Refining a minibinder against a HIT domain protein

The surface covered by this binder lies on a HIT domain-containing protein from Burkholderiales. It consists of one face of a helix near the target's C-terminus and a neighboring strand near its N-terminus, and it mixes hydrophobic side chains with arginines.

Target sequence: MSCPLCEGDGGFVVARTPQFRVVRVVDGDEAQRFPAFYRLIWSAHVAEFSDLSVTDRHACMDAVTEIERTLRSLLAPTKVNIASLGNVVPHLHWHVVARFDWDSHFPAPIWAMPQRELGGPAVERLPLALARVDAAVLHSLTIAIR

Starting binder, a helical minibinder of 90 residues: SIKEEIIKEDKEILEELEQLLELLEEKEEDDEEIEKIAEKLAKASGKNDIYQTIAYYPKEVVKEEDDEEFREVLIDVLEIMIEKLEEEIQ

Predicted starting complex, target first:
């Protein structure tokens, strides 16, 4: 009964609070295809969003919103996708993914069939380095949860 | 006690964050000094990556030869982290 999100970070840690952490997905095909792919991972092992209190639900969604705002401001994506699934890992987490009309799956969800092949690494098409995006996410969250 | 250990770790972390802030404010950052700070933060914070992660970002300032907007972001984050740690230590 091990939970990989209880036992590990689930990615590169960008911000950590008592209630949640925000990580960037850095491993596997998902990170290669979608380099600005973040997750907000709830600290406690709860399965469903409605398991959270009203106050915690607000804190969770405010944080997701700040990630989205930061991605929009810095990367000018075609769209930002926000999703909470959890069928494989039933530990509450939210995906926040910058989407571009050139990415391998647009307009399909990132978990569907690819729509096209890229001619080179997706990260090279971003207008700034991922380290700067990460720092801006940390900054926005730090201000918002003050 | 666990609380006493946390406070001791927080004081060690605070010292290194203050040093990093000073380097950024004075525009004196260099790779060797930043790496020493990152190592001390990792040692003091254990598995908590956030403090050693903040030390990673100043290397990007050096690489871009003085990105003022990025520097200002890092300074603001450090000031907030320091303020919160000071409240916890009292």
């Amino acid at each position: 009964m091990s939970c990989p999100l209880c036992e590990g970070d689930g990615g590169f840690v960008v911000a950590r609070t008592p209630q949640f952490r925000v990580v960037r997905v850095v491993d596997g095909d998902e990170a290669q295809r979608f380099p600005a792919f973040y997750r907000l991972i709830w600290s406690a092992h709860v399965a469903e969003f409605s398991d959270l209190s009203v106050t915690d639900r607000h804190a969770c969604m405010d944080a997701v919103t700040e990630i989205e705002r930061t991605l929009r401001s810095l990367l000018a994506p075609t769209k930002v996708n926000i999703a909470s699934l959890g069928n494989v890992v039933p530990h509450l987490h939210w995906h926040v993914v910058a989407r571009f009309d050139w990415d391998s799956h647009f307009p399909a969800p990132i978990w569907a069939m690819p729509q096209r092949e890229l001619g080179g690494p997706a990260v090279e098409r971003l207008p700034l380095a991922l380290a700067r995006v990460d720092a801006a996410v940390l900054h926005s969250l730090t201000i918002a949860i003050r | 006690s666990i609380k006493e250990e946390i406070i001791k770790e927080d004081k060690e972390i605070l010292e290194e964050l203050e040093q990093l802030l000073e380097l950024l404010e004075e525009k004196e950052e260099d790779d060797e000094e930043i790496e020493k700070i990152a190592e001390k933060l990792a040692k003091a914070s254990g598995k908590n990556d956030i403090y050693q992660t903040i030390a990673y970002y100043p290397k990007e300032v050096v690489k871009e030869e003085d990105d003022e907007e990025f520097r200002e972001v890092l300074i603001d984050v450090l000031e907030i982290m320091i303020e919160k740690l000071e409240e916890e230590i009292q």

All structures and outcomes here come from computational prediction and assessment of the interface, not from measurement. Each round makes substitutions in the template, the best design so far, and compares the result with it.

1. E60N replaces Glu60 in binder helix 3, whose contacts are unknown because the starting design has no reliable predicted pose. The calculation is indifferent. Removing this charge leaves the placement uncertain, and the template stays.

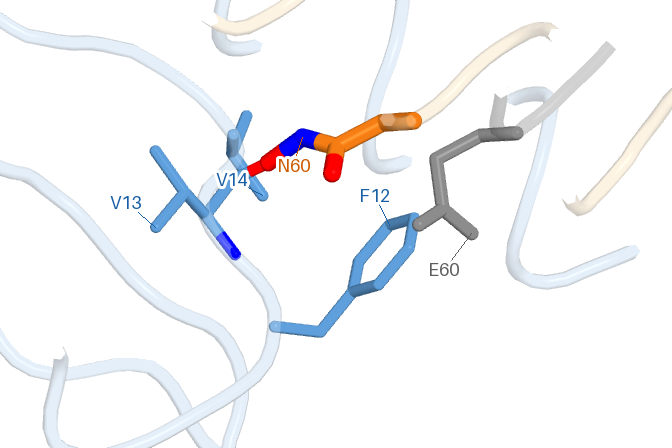
E60N near target Phe12, Val13 and Val14, with the old binder overlaid on the new pose, the old side chain gray, the new one orange and target residues blue. Each close-up shows one of several predicted models, with close polar atoms joined by dashes; the text goes by what most predictions agree on, which may be fewer bonds.

2. E83K reverses the charge of Glu83 in binder helix 4, also without known contacts. It is neither favored nor disfavored, and is not kept. The pose remains unresolved.

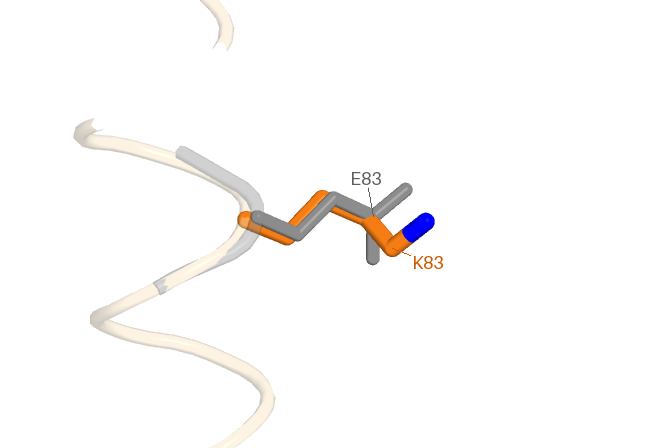
E83K, with the old binder overlaid on the new pose and no target residue close enough to draw.

3. N48Q lengthens the binder's loop residue Asn48, and D76A trims Asp76 in helix 4; neither has an assignable partner. The calculation disfavors the pair. Without a dependable pose, contacts cannot explain why.

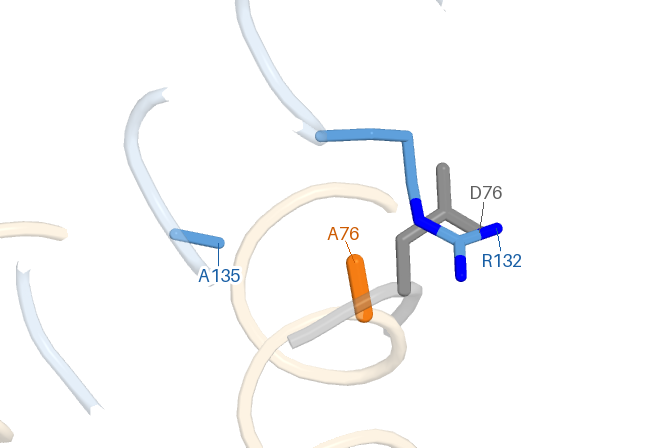
D76A near target Arg132 and Ala135, with the old binder overlaid on the new pose.

4. V73M replaces Val73 in helix 4 of the still unplaced binder. This substitution is strongly favored, and the variant becomes the template. The binder now adopts a defined pose, with Met73 against target Ala136 and His139. A longer, flexible side chain probably reaches surface that valine cannot.

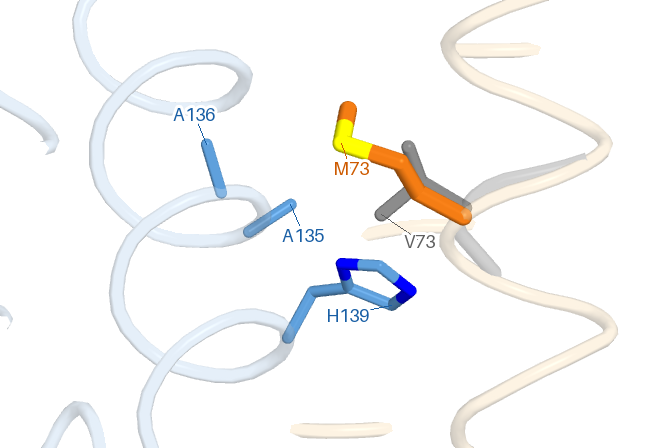
V73M beside target Ala135, Ala136 and His139.

5. D67W replaces Asp67 in binder helix 4, which lies against target Arg132 and forms a salt bridge with it. The calculation strongly disfavors the change. The pose becomes uncertain, plausibly because a bulky, neutral ring cannot replace the charge pair.

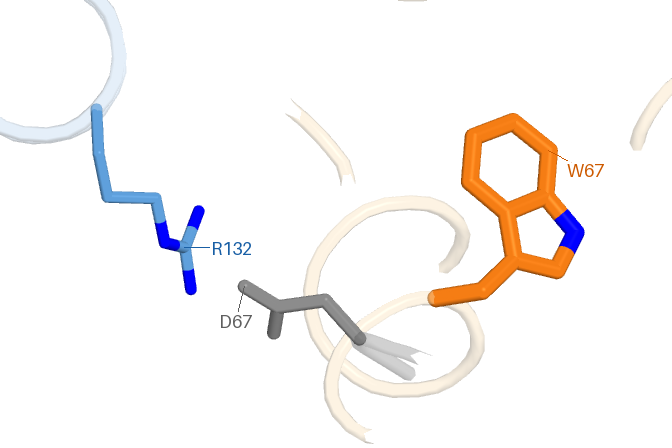
D67W beside target Arg132.

6. V77E puts an acid at Val77 in helix 4, which rests against target Leu138 and His139. It is heavily disfavored, and the binder can no longer be placed reliably. Burying a carboxylate beside leucine likely costs hydration without adequate compensation.

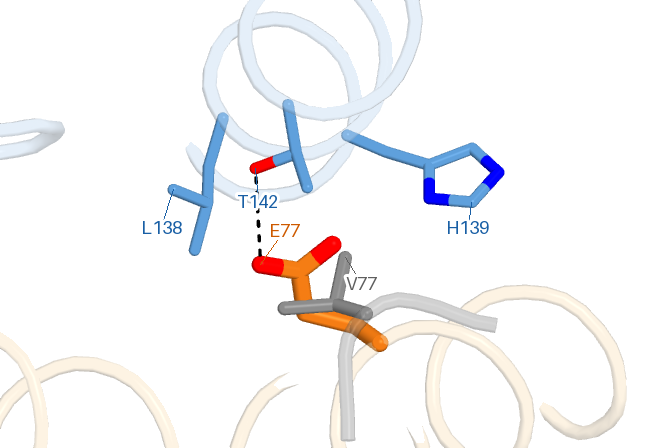
V77E among target Leu138, His139 and Thr142.

7. M73I exchanges the binder's Met73, in contact with target Ala136 and His139, for a branched side chain. The calculation disfavors it. Ile73 keeps His139 but touches Ala135 instead of Ala136, while binder Ile50 gains target Leu138. Isoleucine, like the original valine, branches near the backbone, suggesting that this site suits methionine's unbranched reach.

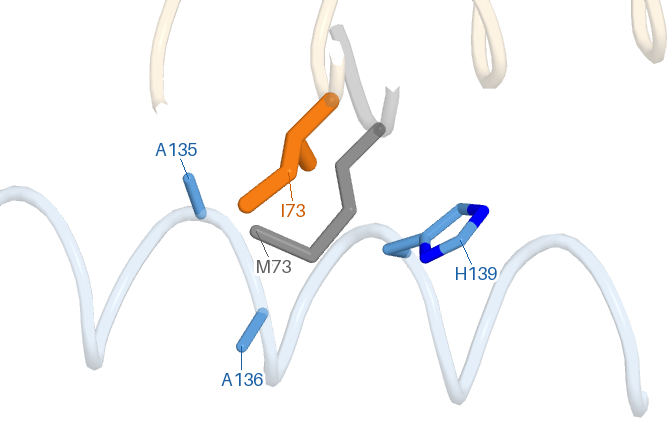
M73I beside target Ala135, Ala136 and His139.

8. D67Y and F70Y alter two helix 4 residues: Asp67 pairs with target Arg132, and Phe70 contacts Arg132 and Ala135. Together they are strongly disfavored, leaving no trustworthy pose. Loss of the salt bridge would fit round 5, but the hydroxyl added at position 70 may also contribute.

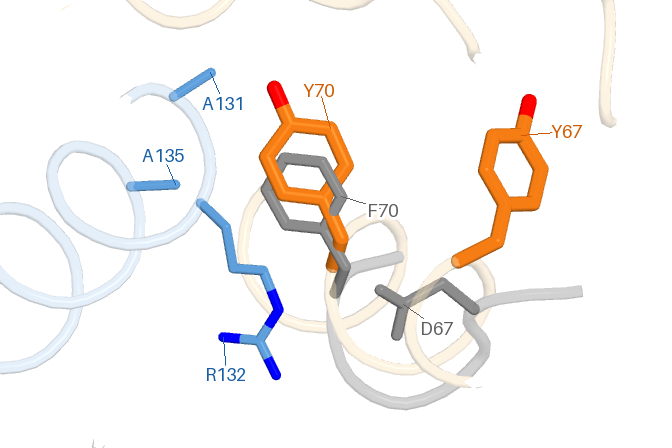
F70Y and D67Y near target Ala131, Arg132 and Ala135.

9. I54V shortens Ile54 in helix 3, which grazes target Leu138, while I80W enlarges Ile80 in helix 4, which contacts target Thr142 and Arg146. The combination is disfavored. Trp80 adds target Ile145, binder Gln52 reaches Phe12, and binder Asp76 pairs with Arg146. However, Val54 has no consistent partner and binder Tyr57 loses Leu138, so poorer packing there may outweigh the gains.

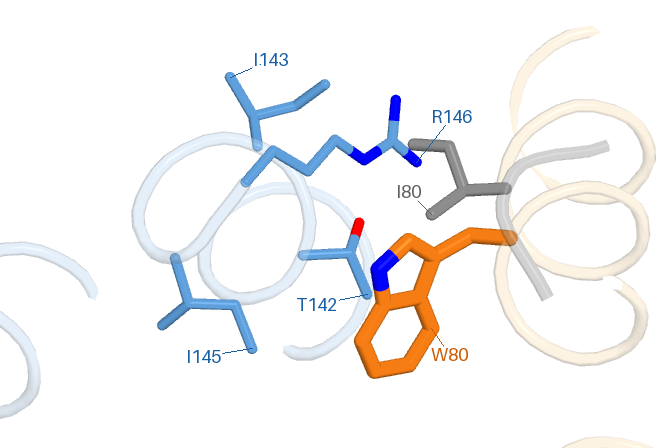
I80W among target Thr142, Ile143, Ile145 and Arg146.

10. F70L removes the ring of binder Phe70, which touches target Arg132 and Ala135. The calculation shows no clear preference, so phenylalanine stays. Leu70 retains Arg132, and binder Ile50 picks up target Ala15. An aromatic ring seems dispensable here.

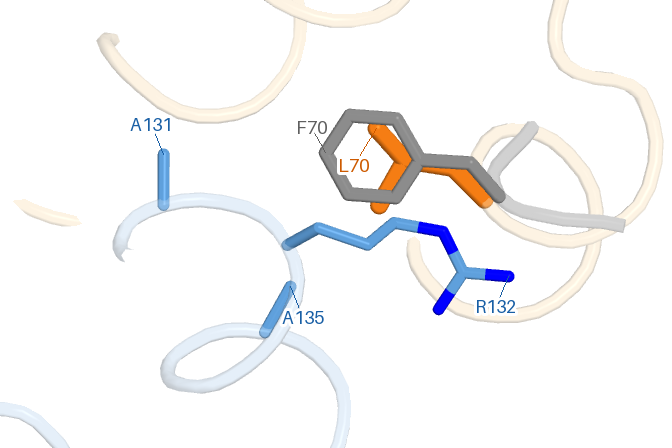
F70L near target Ala131, Arg132 and Ala135.

11. E60Y and D76Y replace two binder acids: Glu60 touches target Ala131, and Asp76 sits against His139 and hydrogen-bonds to it. The calculation strongly disfavors this pair, and the pose is no longer dependable. Losing the histidine bond is a plausible cause, though either tyrosine could crowd the interface.

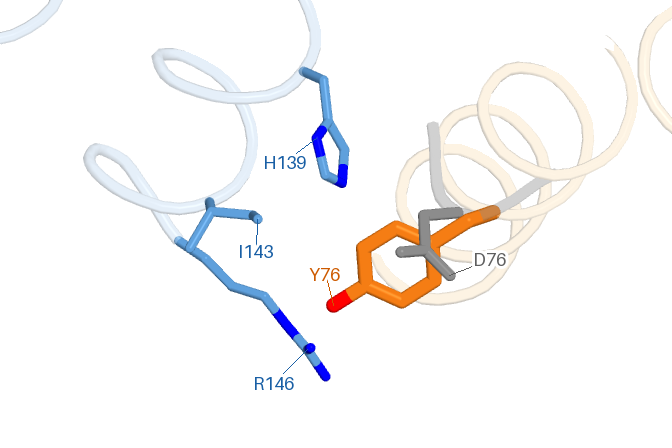
D76Y near target His139, Ile143 and Arg146.

12. D67E adds a methylene to binder Asp67, the salt-bridge partner of target Arg132. It is sharply disfavored, with no reliable placement. Since glutamate keeps the charge yet fares like the aromatic replacements, aspartate's short reach probably matters in this template.

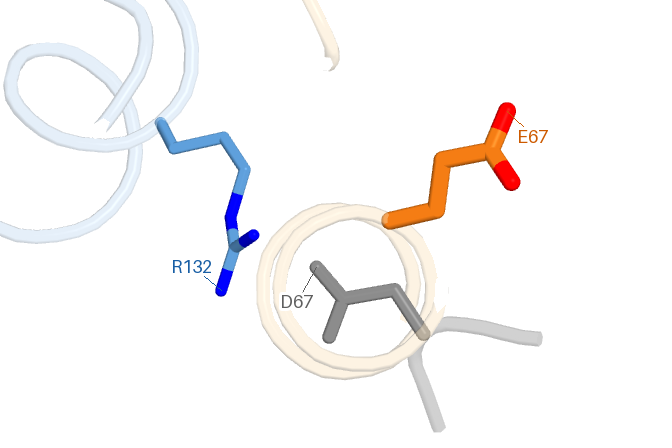
D67E beside target Arg132, with the variant overlaid on the earlier design's pose.

13. I50Q puts a polar side chain at the binder's loop residue Ile50, which only brushes target Arg16. The calculation favors it, and it joins the template. Gln50 lies against Arg16; elsewhere, binder Val61 gains target Arg132 and Phe70 loses Ala135. An amide may suit the charged surroundings of Arg16 better than a hydrocarbon does.

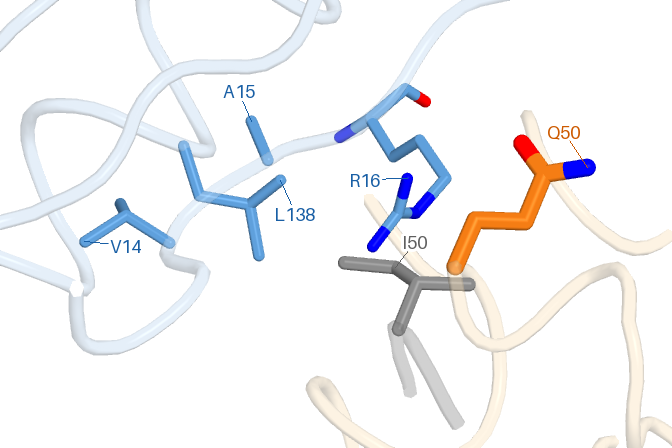
I50Q near target Val14, Ala15, Arg16 and Leu138.

14. T53R lengthens Thr53 in binder helix 3, which rests on target Val14. The result is about even, leaving the template unchanged. Arg53 contacts target Phe12 and Val13 and hydrogen-bonds to the Val13 backbone, while Gln50 bonds to the Arg16 backbone. These gains may merely offset losing Val14 and immobilizing a long side chain.

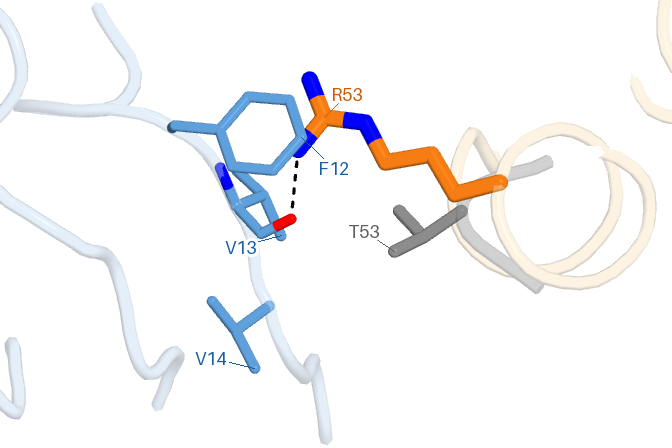
T53R beside target Phe12, Val13 and Val14.

15. T53K changes the same threonine on target Val14, and L74F enlarges Leu74 in helix 4, which skims target Ala135. The calculation disfavors the pair. Lys53 contacts Val13 and Phe74 contacts Ala135, but binder Gln50 loses Arg16, and binder Tyr57 loses Asp134 and Ala135. The new ring might displace Tyr57, although neither substitution is tested alone.

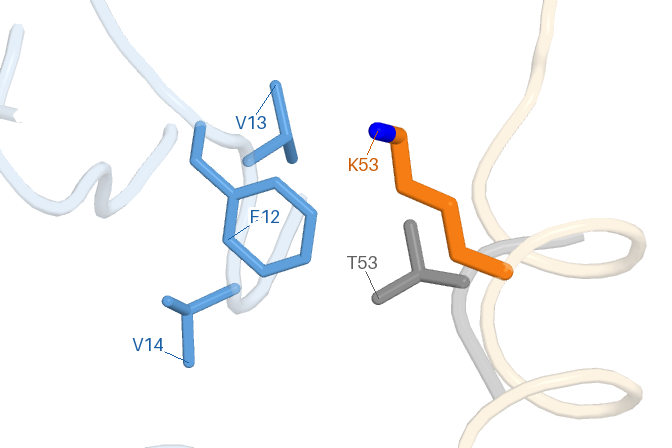
T53K beside target Phe12, Val13 and Val14.

16. I54V, now alone, removes a carbon from binder Ile54, at the edge of target Leu138. It is disfavored. Val54 still grazes Leu138, but binder Val61 loses target Ala131 and Arg132. As in round 9, another helix 3 residue loses contact, suggesting that Ile54 helps position this helix.

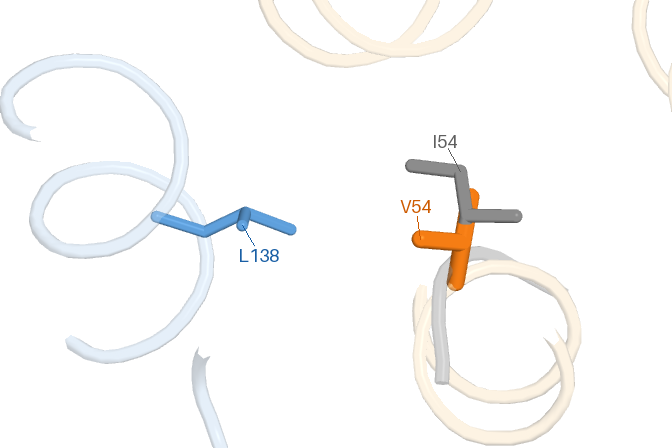
I54V near target Leu138.

17. M81F and K84R alter the end of binder helix 4, where Met81 has no consistent target contact and Lys84 lightly touches target Ile145 and Arg146. The calculation favors the pair, and both enter the template. Phe81 settles against target Thr142, while Arg84 only brushes Thr142, Ile145 and Arg146. Added packing may explain the gain, but the two contributions cannot be separated.

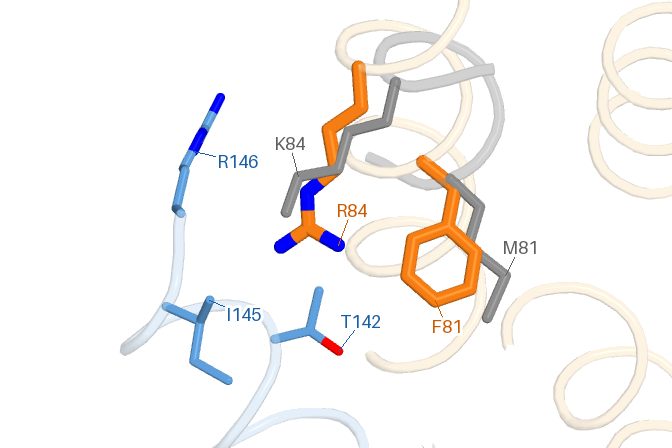
K84R and M81F near target Thr142, Ile145 and Arg146.

18. T53R is applied to the updated template, where Thr53 makes only glancing contact with target Val13 and Val14. Here it is disfavored. Arg53 forms a salt bridge with target Asp9 and touches Val13, but binder Gln50 loses Arg16. That loss also accompanies round 15 and may outweigh the new charge pair.

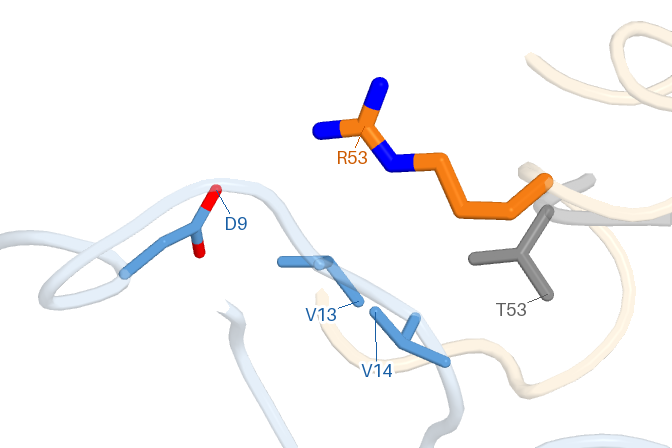
T53R near target Asp9, Val13 and Val14.

19. D49E extends the binder's loop residue Asp49, which lies against target Arg16 in a salt bridge. The calculation disfavors the longer acid. Glu49 keeps both interactions, so local contacts do not explain the result. Binder Asp66 loses its backbone hydrogen bond to target Arg132, perhaps reflecting a small shift of the whole binder.

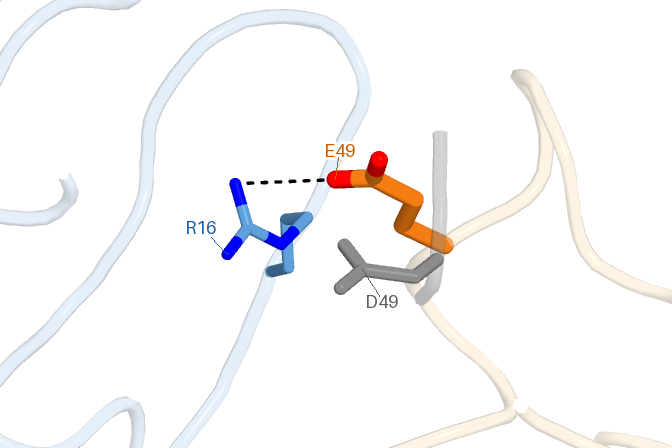
D49E beside target Arg16.

The best design is the template from round 17, carrying I50Q, V73M, M81F and K84R. It is strongly favored over the start, and its interface is predicted with confidence.

Final sequence: SIKEEIIKEDKEILEELEQLLELLEEKEEDDEEIEKIAEKLAKASGKNDQYQTIAYYPKEVVKEEDDEEFREMLIDVLEIFIERLEEEIQ

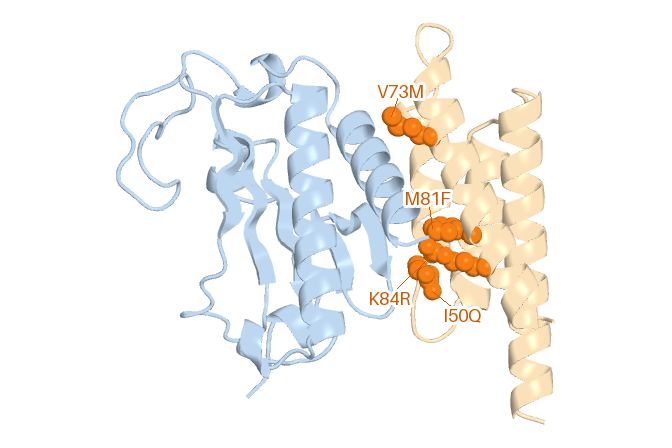
The final complex, with the target pale blue, the binder pale orange and side chains that differ from the start as orange spheres.

Against this target, the predictions favor hydrophobic side chains along its C-terminal helix: unbranched Met73 on target Ala136 and His139, compact Val77 on Leu138, His139 and Thr142, and Ile80 on Thr142, Ile143 and Arg146. Binder Phe81, favored together with Arg84, adds packing on Thr142, and Asp76 supplies a hydrogen bond to His139. In helix 3, Tyr56 covers target Phe12, while Tyr57 lies on Asp134, Ala135 and Leu138 and bonds to the Val14 backbone.

Near target Arg16 and Arg132, the predictions favor short acids with packing neighbors. Binder Asp49 and polar Gln50 engage Arg16. Val61, Asp66 and Phe70 surround Arg132, with leucine tolerated at position 70. Asp66 holds that salt bridge in the final model, although every earlier variant replacing Asp67 is strongly disfavored.

The predictions argue against lengthening Asp49 or Asp67, placing an acid at position 77, branching at 73 or shortening Ile54. They also show no benefit from long basic residues at 53, or from new contacts won at the expense of those made by Gln50 and Tyr57.